The target is the catalytic subunit of molybdopterin synthase from a Verrucomicrobiota bacterium, an enzyme of molybdenum cofactor biosynthesis; the chain used here may be one domain of it.

Target sequence: MNPDELLITDQPIAGAEAAPWPAGGASGAVVVFWGVVRDLEAGAKIAALDYTAFRPMAEHQFRKILAEARERWPLQRVRVVHRLGVVAVGEASLLVRVESAHRAEAFAAAQFVINELKQRLPIWKEAVM

The binder is a 63-residue minibinder, and the starting design serves as the first parent.

Starting design: MREELRELMKELSGEEREEYEEIANKPEMTLESGLDFADLVLDIYGKDSKKYKKALKIISDNM

Predicted complex (target, then binder):
């Protein structure tokens, strides 16, 4: 796996990770998704979410997800950053940036990757009150 | 690792058990083959299941 495609970090996700430029010369679309912690979890008000992960399996599953996405869509670049530890309300826990020639592929692949990450990566959250 | 993962597979049957047997019967039980087993458990039981979390703990304890 290219380490430029998945980063699991205990640091805040840098705003620069979402920059639509520089994009490759063949790229005509960049779709960026931010997963941000809300103040409500399972019907209760919270102050933060505490994220934990099993990194070897997260990398294993991400490699499979990305291969599946590339079988369906021609993608120029995919970047995913997930923050671990205590992430306060209003802060980002997830960034997904997808680059493709045309917008249809970028939107479709972004939705697929986000949905699969949430279902398949061993990253769990626990409410902090 | 091998014995602990075999215990988890007791409940599998049919095609799912056959797929597990290919993984479990490899000459060498490695981190990668453990992760392949966890894929099967994930597919059958889901990310939040006790079985999946137990599979990951077995792998983690043997790293």
């Amino acid at each position: 796996m290219n380490p430029d495609e998945l980063l699991i970090t205990d640091q805040p996700i840098a705003g620069a990770e979402a920059a639509p430029w520089p994009a490759g010369g063949a790229s005509g679309a960049v779709v960026v998704f931010w997963g941000v912690v809300r103040d409500l979890e399972a019907g209760a008000k919270i102050a933060a979410l505490d994220y934990t992960a099993f990194r070897p399996m997260a990398e294993h599953q991400f490699r499979k997800i990305l291969a599946e996405a590339r079988e369906r869509w021609p993608l120029q670049r995919v970047r995913v950053v997930h923050r671990l530890g205590v992430v306060a309300v209003g802060e980002a826990s997830l960034l997904v940036r997808v680059e493709s020639a045309h917008r249809a592929e970028a939107f479709a692949a972004a939705q697929f990757v986000i949905n699969e990450l949430k279902q398949r990566l061993p990253i769990w959250k626990e409410a902090v009150m | 690792m091998r014995e602990e993962l075999r215990e988890l597979m007791k409940e599998l049957s049919g095609e799912e058990r056959e797929e597990y047997e290919e993984i479990a019967n490899k000459p060498e039980m490695t981190l990668e083959s453990g992760l392949d087993f966890a894929d099967l458990v994930l597919d059958i039981y889901g990310k939040d299941s006790k079985k999946y979390k137990k599979a990951l703990k077995i792998i983690s304890d043997n790293m």

The target site combines a greasy surface with a polar, largely basic rim. Phe54, Pro56, Met57, Leu121, Pro122, Ile123 and Trp124 supply most of the hydrophobic area, while His60, Gln61, Lys64, Lys118, Gln119 and Arg120 supply the polar groups. The binder meets this site with helix 3, helix 4 and the loop between them. All structures and all outcomes below are computed by a model, not measured, so whether any design really binds is unknown.

Trial 1 makes the swap K53V on binder helix 4. It underperforms the parent in silico, and the parent stays. Lys53 lies against target Trp124; Val53 makes no steady target contact, and binder Ile59 also loses its contact with target Phe54. A likely reason is that valine is shorter and uncharged, so it replaces neither the reach nor the charge of lysine beside the aromatic ring.

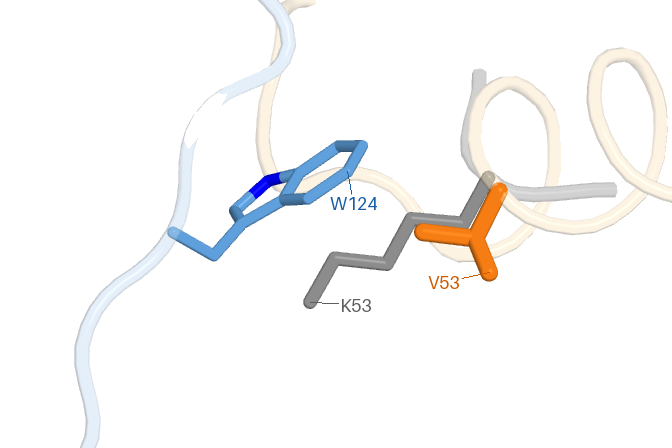
K53V beside target Trp124, with the old side chain in gray, the new one in orange and the target residue in blue. In every panel, a dashed line is a polar contact in that particular model; the text goes by what most predictions agree on, which may be fewer bonds.

Trial 2 makes the swap L42I on binder helix 3. The modelled interface deteriorates, and the parent is kept. Leu42 covers target Gln61 and Arg120, but the model gives no reliable placement for the isoleucine variant, so its contacts cannot be read. Since the two side chains match in size and polarity, the difference may lie in isoleucine's branching closer to the backbone.

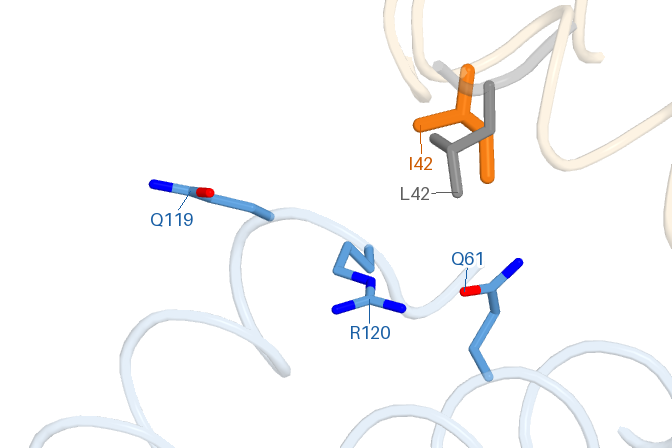
L42I near target Gln61, Gln119 and Arg120.

Trial 3 makes the swap Y52V on binder helix 4. A large predicted loss follows, and the parent remains unchanged. Tyr52 sits against target Met57 and Trp124; with valine, the model no longer settles on a trustworthy pose. Valine is smaller and has no aromatic ring, which probably leaves this hydrophobic patch poorly covered.

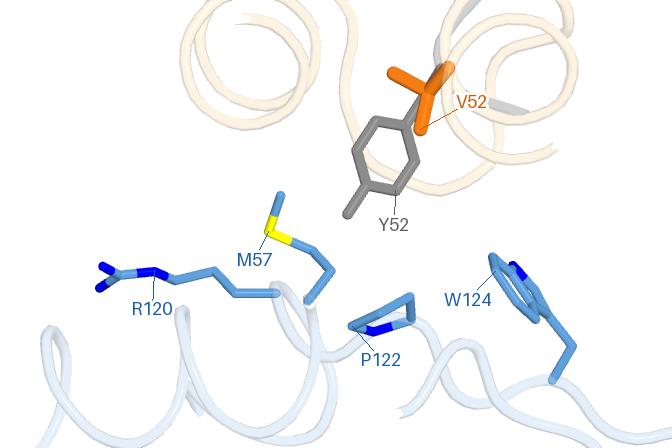
Y52V near target Met57, Arg120, Pro122 and Trp124.

Trial 4 makes the swap L35F on binder helix 3. It performs about level with the parent in silico and is not carried forward. Phe35 keeps all three of leucine's target contacts, Pro56, Met57 and His60. Elsewhere, binder Tyr52 loses Met57 and Ile59 loses Phe54. Both side chains are hydrophobic, which may be why the patch accepts either, with the bulkier ring offering no net predicted benefit.

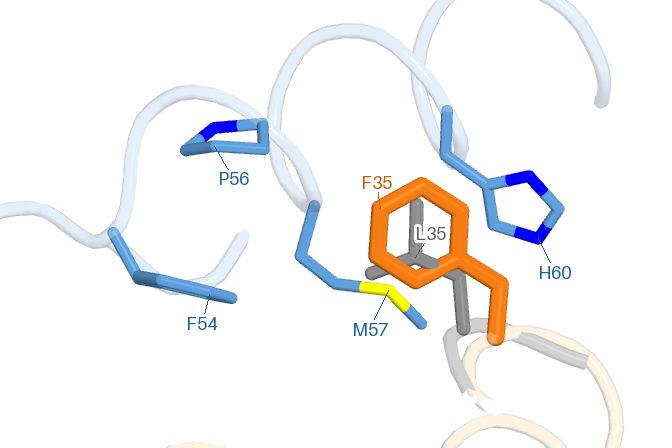
L35F near target Phe54, Pro56, Met57 and His60.

Trial 5 makes the swap D39T on binder helix 3. It outperforms the parent in silico and becomes the new parent. Asp39 hydrogen-bonds to target His60 and Gln61 and forms a salt bridge with Lys64. Thr39 keeps the Gln61 bond and touches Lys64, but gives up the salt bridge and the His60 contacts, while binder Asp36 gains a hydrogen bond to His60. That gain offsets only part of what is lost, so the contacts alone do not explain the predicted improvement.

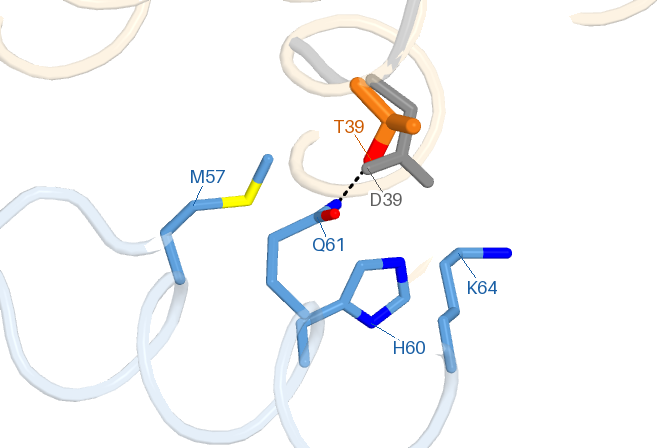
D39T near target Met57, His60, Gln61 and Lys64.

Trial 6 makes the swap K47F in the binder loop between helices 3 and 4. The modelled interface deteriorates sharply, so the parent stays. The Lys47 side chain hydrogen-bonds to the target backbone at Lys118, Leu121 and Ile123, and the residue's own backbone bonds to Trp124. Phe47 touches Gln119, Arg120, Leu121, Pro122 and Trp124 but makes none of those hydrogen bonds. Binder Leu42, Asp48 and Tyr52 each lose a contact as well. The extra hydrophobic contact apparently does not repay the lost polar ones.

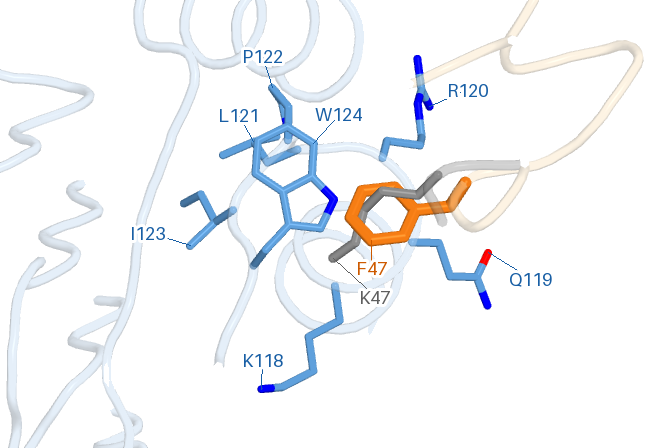
K47F near target residues Lys118 to Trp124.

Trial 7 combines three swaps: Y20M on binder helix 2, D36N on helix 3 and Y52F on helix 4. Together they outperform the parent in silico, and all three enter the new parent. Residue 20 has no steady target contact before or after. Asn36 keeps the hydrogen bond to target His60 that Asp36 makes. Phe52 keeps Met57 and Trp124 and adds Pro122, which suits an aromatic side chain on a greasy patch. The predicted gain belongs to the set, since nothing here separates the three.

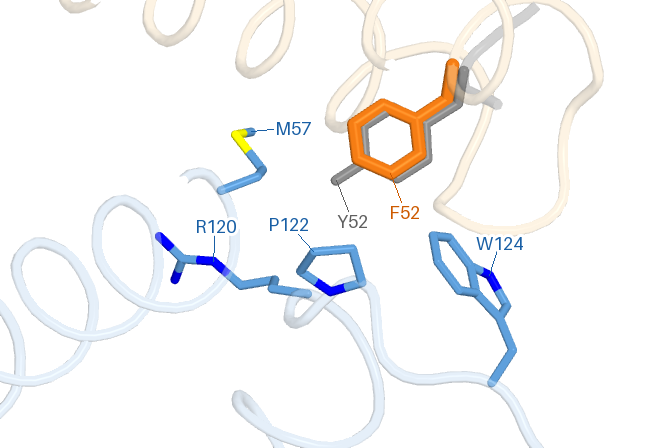
Y52F near target Met57, Arg120, Pro122 and Trp124.

Trial 8 makes the swap K53F on binder helix 4. It falls far below the parent in silico, and the parent is retained. Lys53 again rests against target Trp124, whereas the phenylalanine variant has no dependable modelled pose. Phenylalanine is large and aromatic but uncharged; as with valine here, the missing positive charge beside the tryptophan may matter.

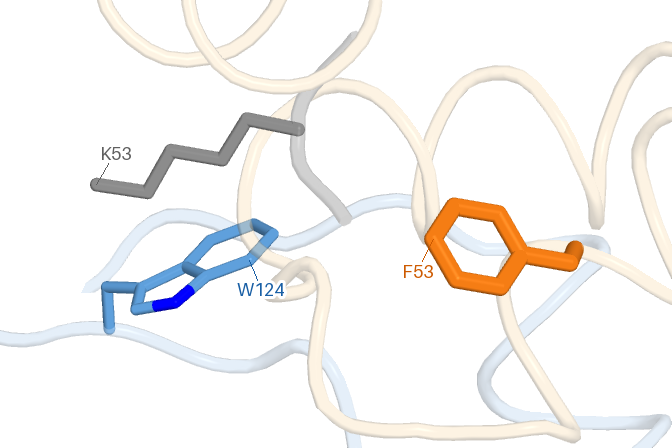
K53F laid onto the earlier design's pose, near target Trp124.

Trial 9 makes the swap T39D on binder helix 3, restoring the original residue in the newer background. No clear predicted change results, so the parent keeps Thr39. Asp39 regains the hydrogen bond to target His60 and the salt bridge with Lys64, and holds the one to Gln61, but binder Asn36 loses its own bond to His60. The two residues may be trading the same partner, which would leave little net difference.

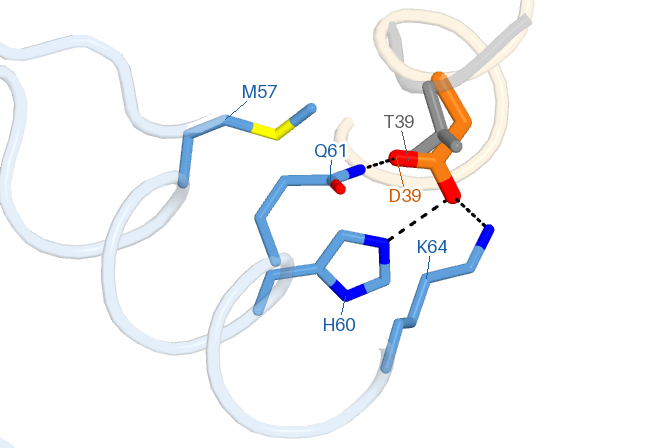
T39D near target Met57, His60, Gln61 and Lys64.

Trial 10 makes the swap S60A on binder helix 4. The modelled interface neither improves nor deteriorates noticeably, and the parent goes on with Ser60. Serine and alanine both touch target Phe54. Both are small, and the serine hydroxyl makes no recorded hydrogen bond to the target, so little seems to be lost or won.

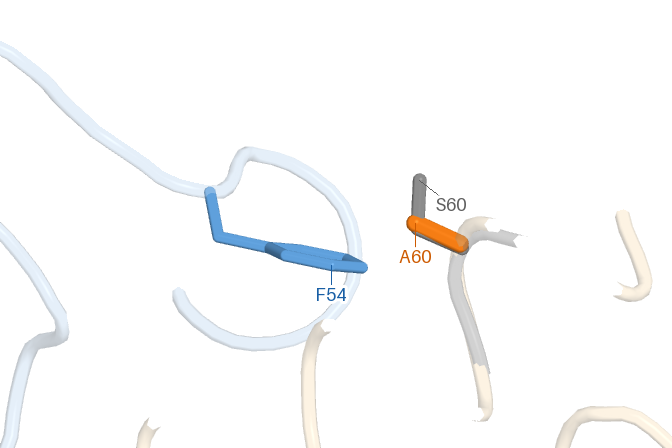
S60A near target Phe54.

Trial 11 makes the swap D48V in the binder loop after helix 3. A large predicted loss results, leaving the parent as it is. Asp48 hydrogen-bonds to target Trp124; the variant yields no pose firm enough to interpret. Valine's side chain cannot form a hydrogen bond, which probably accounts for part of the drop.

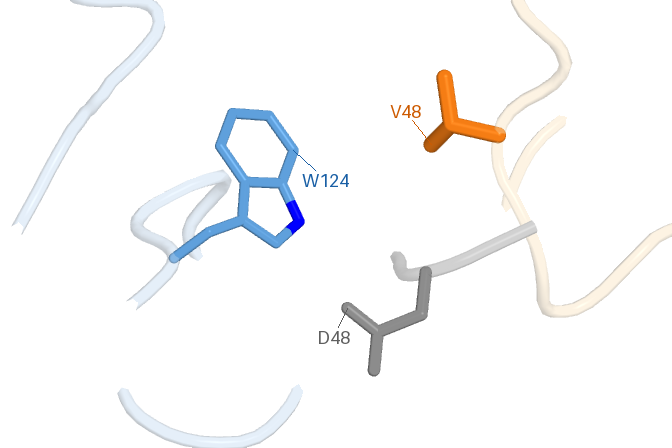
D48V laid onto the earlier design's pose, near target Trp124.

Trial 12 pairs two swaps, L35Y on binder helix 3 and D48F in the loop. The pair underperforms the parent by a wide margin in silico and is dropped. In the parent, Leu35 covers target Pro56, Met57 and His60, and Asp48 bonds to Trp124. Neither new side chain has a reliable modelled position. Phenylalanine, like valine, cannot replace the hydrogen bond of Asp48, but the share due to Tyr35 stays unresolved.

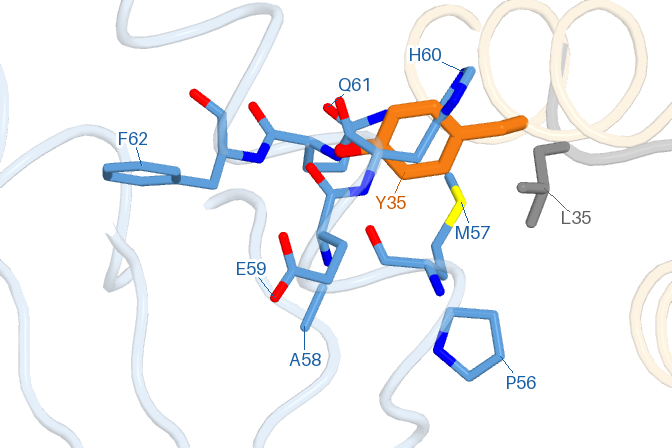
L35Y laid onto the earlier design's pose, near target residues Pro56 to Phe62.

Trial 13 pairs M29I, in a binder loop, with I44L on helix 3. The modelled interface improves, and both swaps pass into the new parent. None of the four side chains, old or new, has a steady target contact. The direct contacts therefore do not explain the result, and the two swaps cannot be told apart.

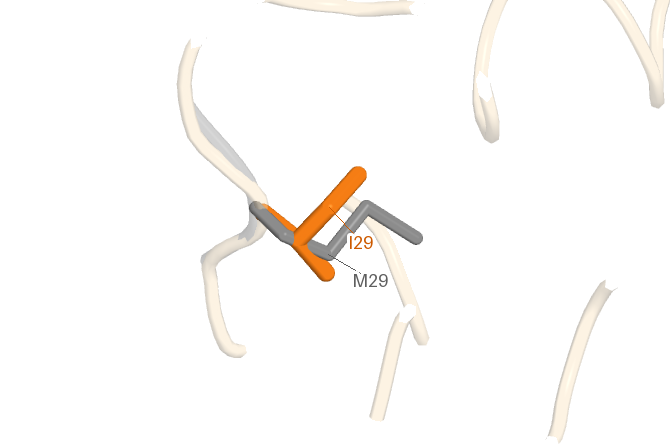
M29I, with no target residue close enough to be drawn.

Trial 14 makes the swap E16Y in a binder loop. It brings a predicted gain, and Tyr16 joins the parent. Neither glutamate nor tyrosine makes steady contact with the target, so the interface offers no explanation.

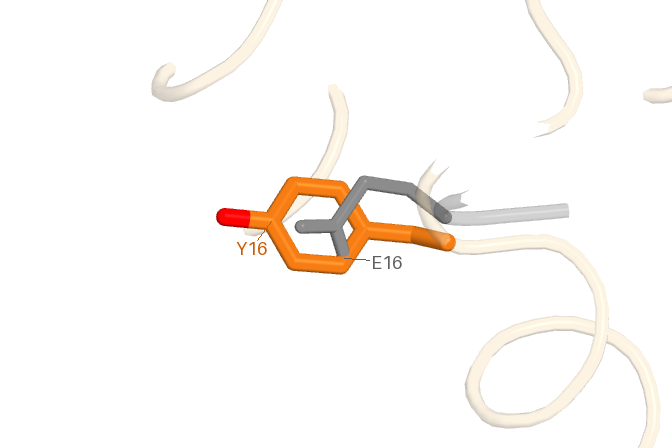
E16Y, with no target residue close enough to be drawn.

Trial 15 makes the swap L35Q on binder helix 3. It underperforms the parent heavily in silico, and Leu35 stays. Gln35 still touches target Met57 and His60, and it adds hydrogen bonds to His60 and to the backbone of Pro56, but its packing against Pro56 is gone. A polar side chain seems a poor match for this largely hydrophobic spot, even with new hydrogen bonds.

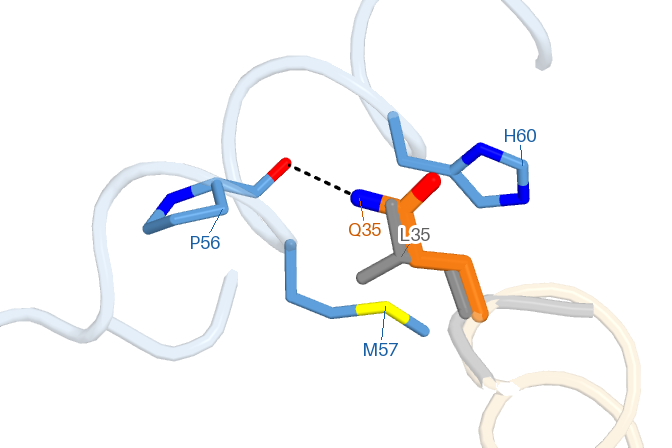
L35Q near target Pro56, Met57 and His60.

Trial 16 pairs two helix swaps, L42W on binder helix 3 and I59V on helix 4. The modelled interface deteriorates severely, and the parent stands. Trp42 reaches target Met57, Arg120, Leu121 and Pro122 but leaves Gln61, while Val59 loses Ile59's contact with Phe54. Nearby, binder Lys47 loses its hydrogen bonds to the backbone of Lys118 and Leu121. The large tryptophan may disturb that loop, though the pairing leaves each swap's share open.

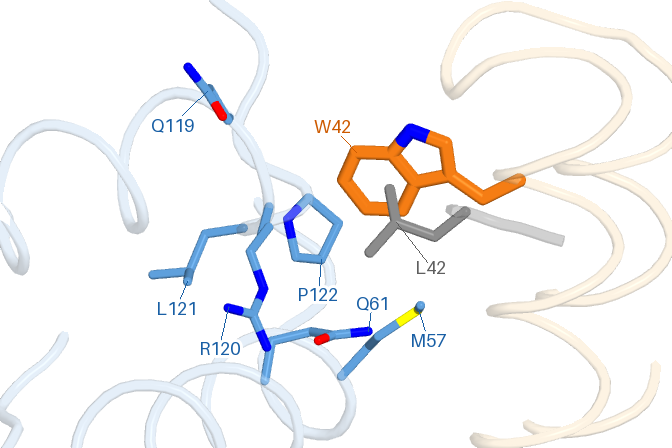
L42W near target Met57, Gln61, Gln119, Arg120, Leu121 and Pro122.

The parent after trial 14 is thus the best design overall, and it outperforms the starting design by a large margin in silico. It carries E16Y, Y20M, M29I, D36N, D39T, I44L and Y52F.

Final design: MREELRELMKELSGEYREEMEEIANKPEITLESGLNFATLVLDLYGKDSKKFKKALKIISDNM

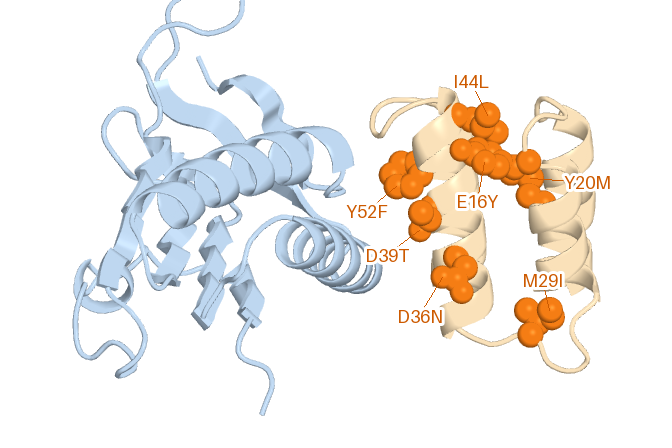
The whole final complex, with the target in pale blue, the binder in pale orange and the side chains that differ from the start as orange spheres.

For this target, the predictions favor a hydrophobic face framed by a few exact polar contacts. Position 35 needs a hydrophobic side chain over Pro56, Met57 and His60: leucine and phenylalanine score alike, while glutamine costs much. Position 52 needs a broad aromatic ring against Met57 and Trp124; valine fails there, and phenylalanine does well, though only as part of a set. Leucine is the best residue seen at position 42, since isoleucine does worse, and tryptophan does too in a pair.

Around Trp124, the predictions favor keeping Lys47, Asp48 and Lys53. Hydrophobic replacements at all three score lower, even where they add contact area, although one of those at Asp48 came with a second swap. Near His60, Gln61 and Lys64, small or acidic polar residues at positions 36 and 39 serve, and threonine and aspartate at 39 trade places with an effect that depends on the background. Position 60 accepts serine or alanine against Phe54.

Swaps away from the interface, at positions 16, 29 and 44, also accompany predicted gains, for reasons the contacts do not show. What to avoid is trading the polar anchors for grease, putting a polar side chain at position 35, or shrinking the ring at position 52.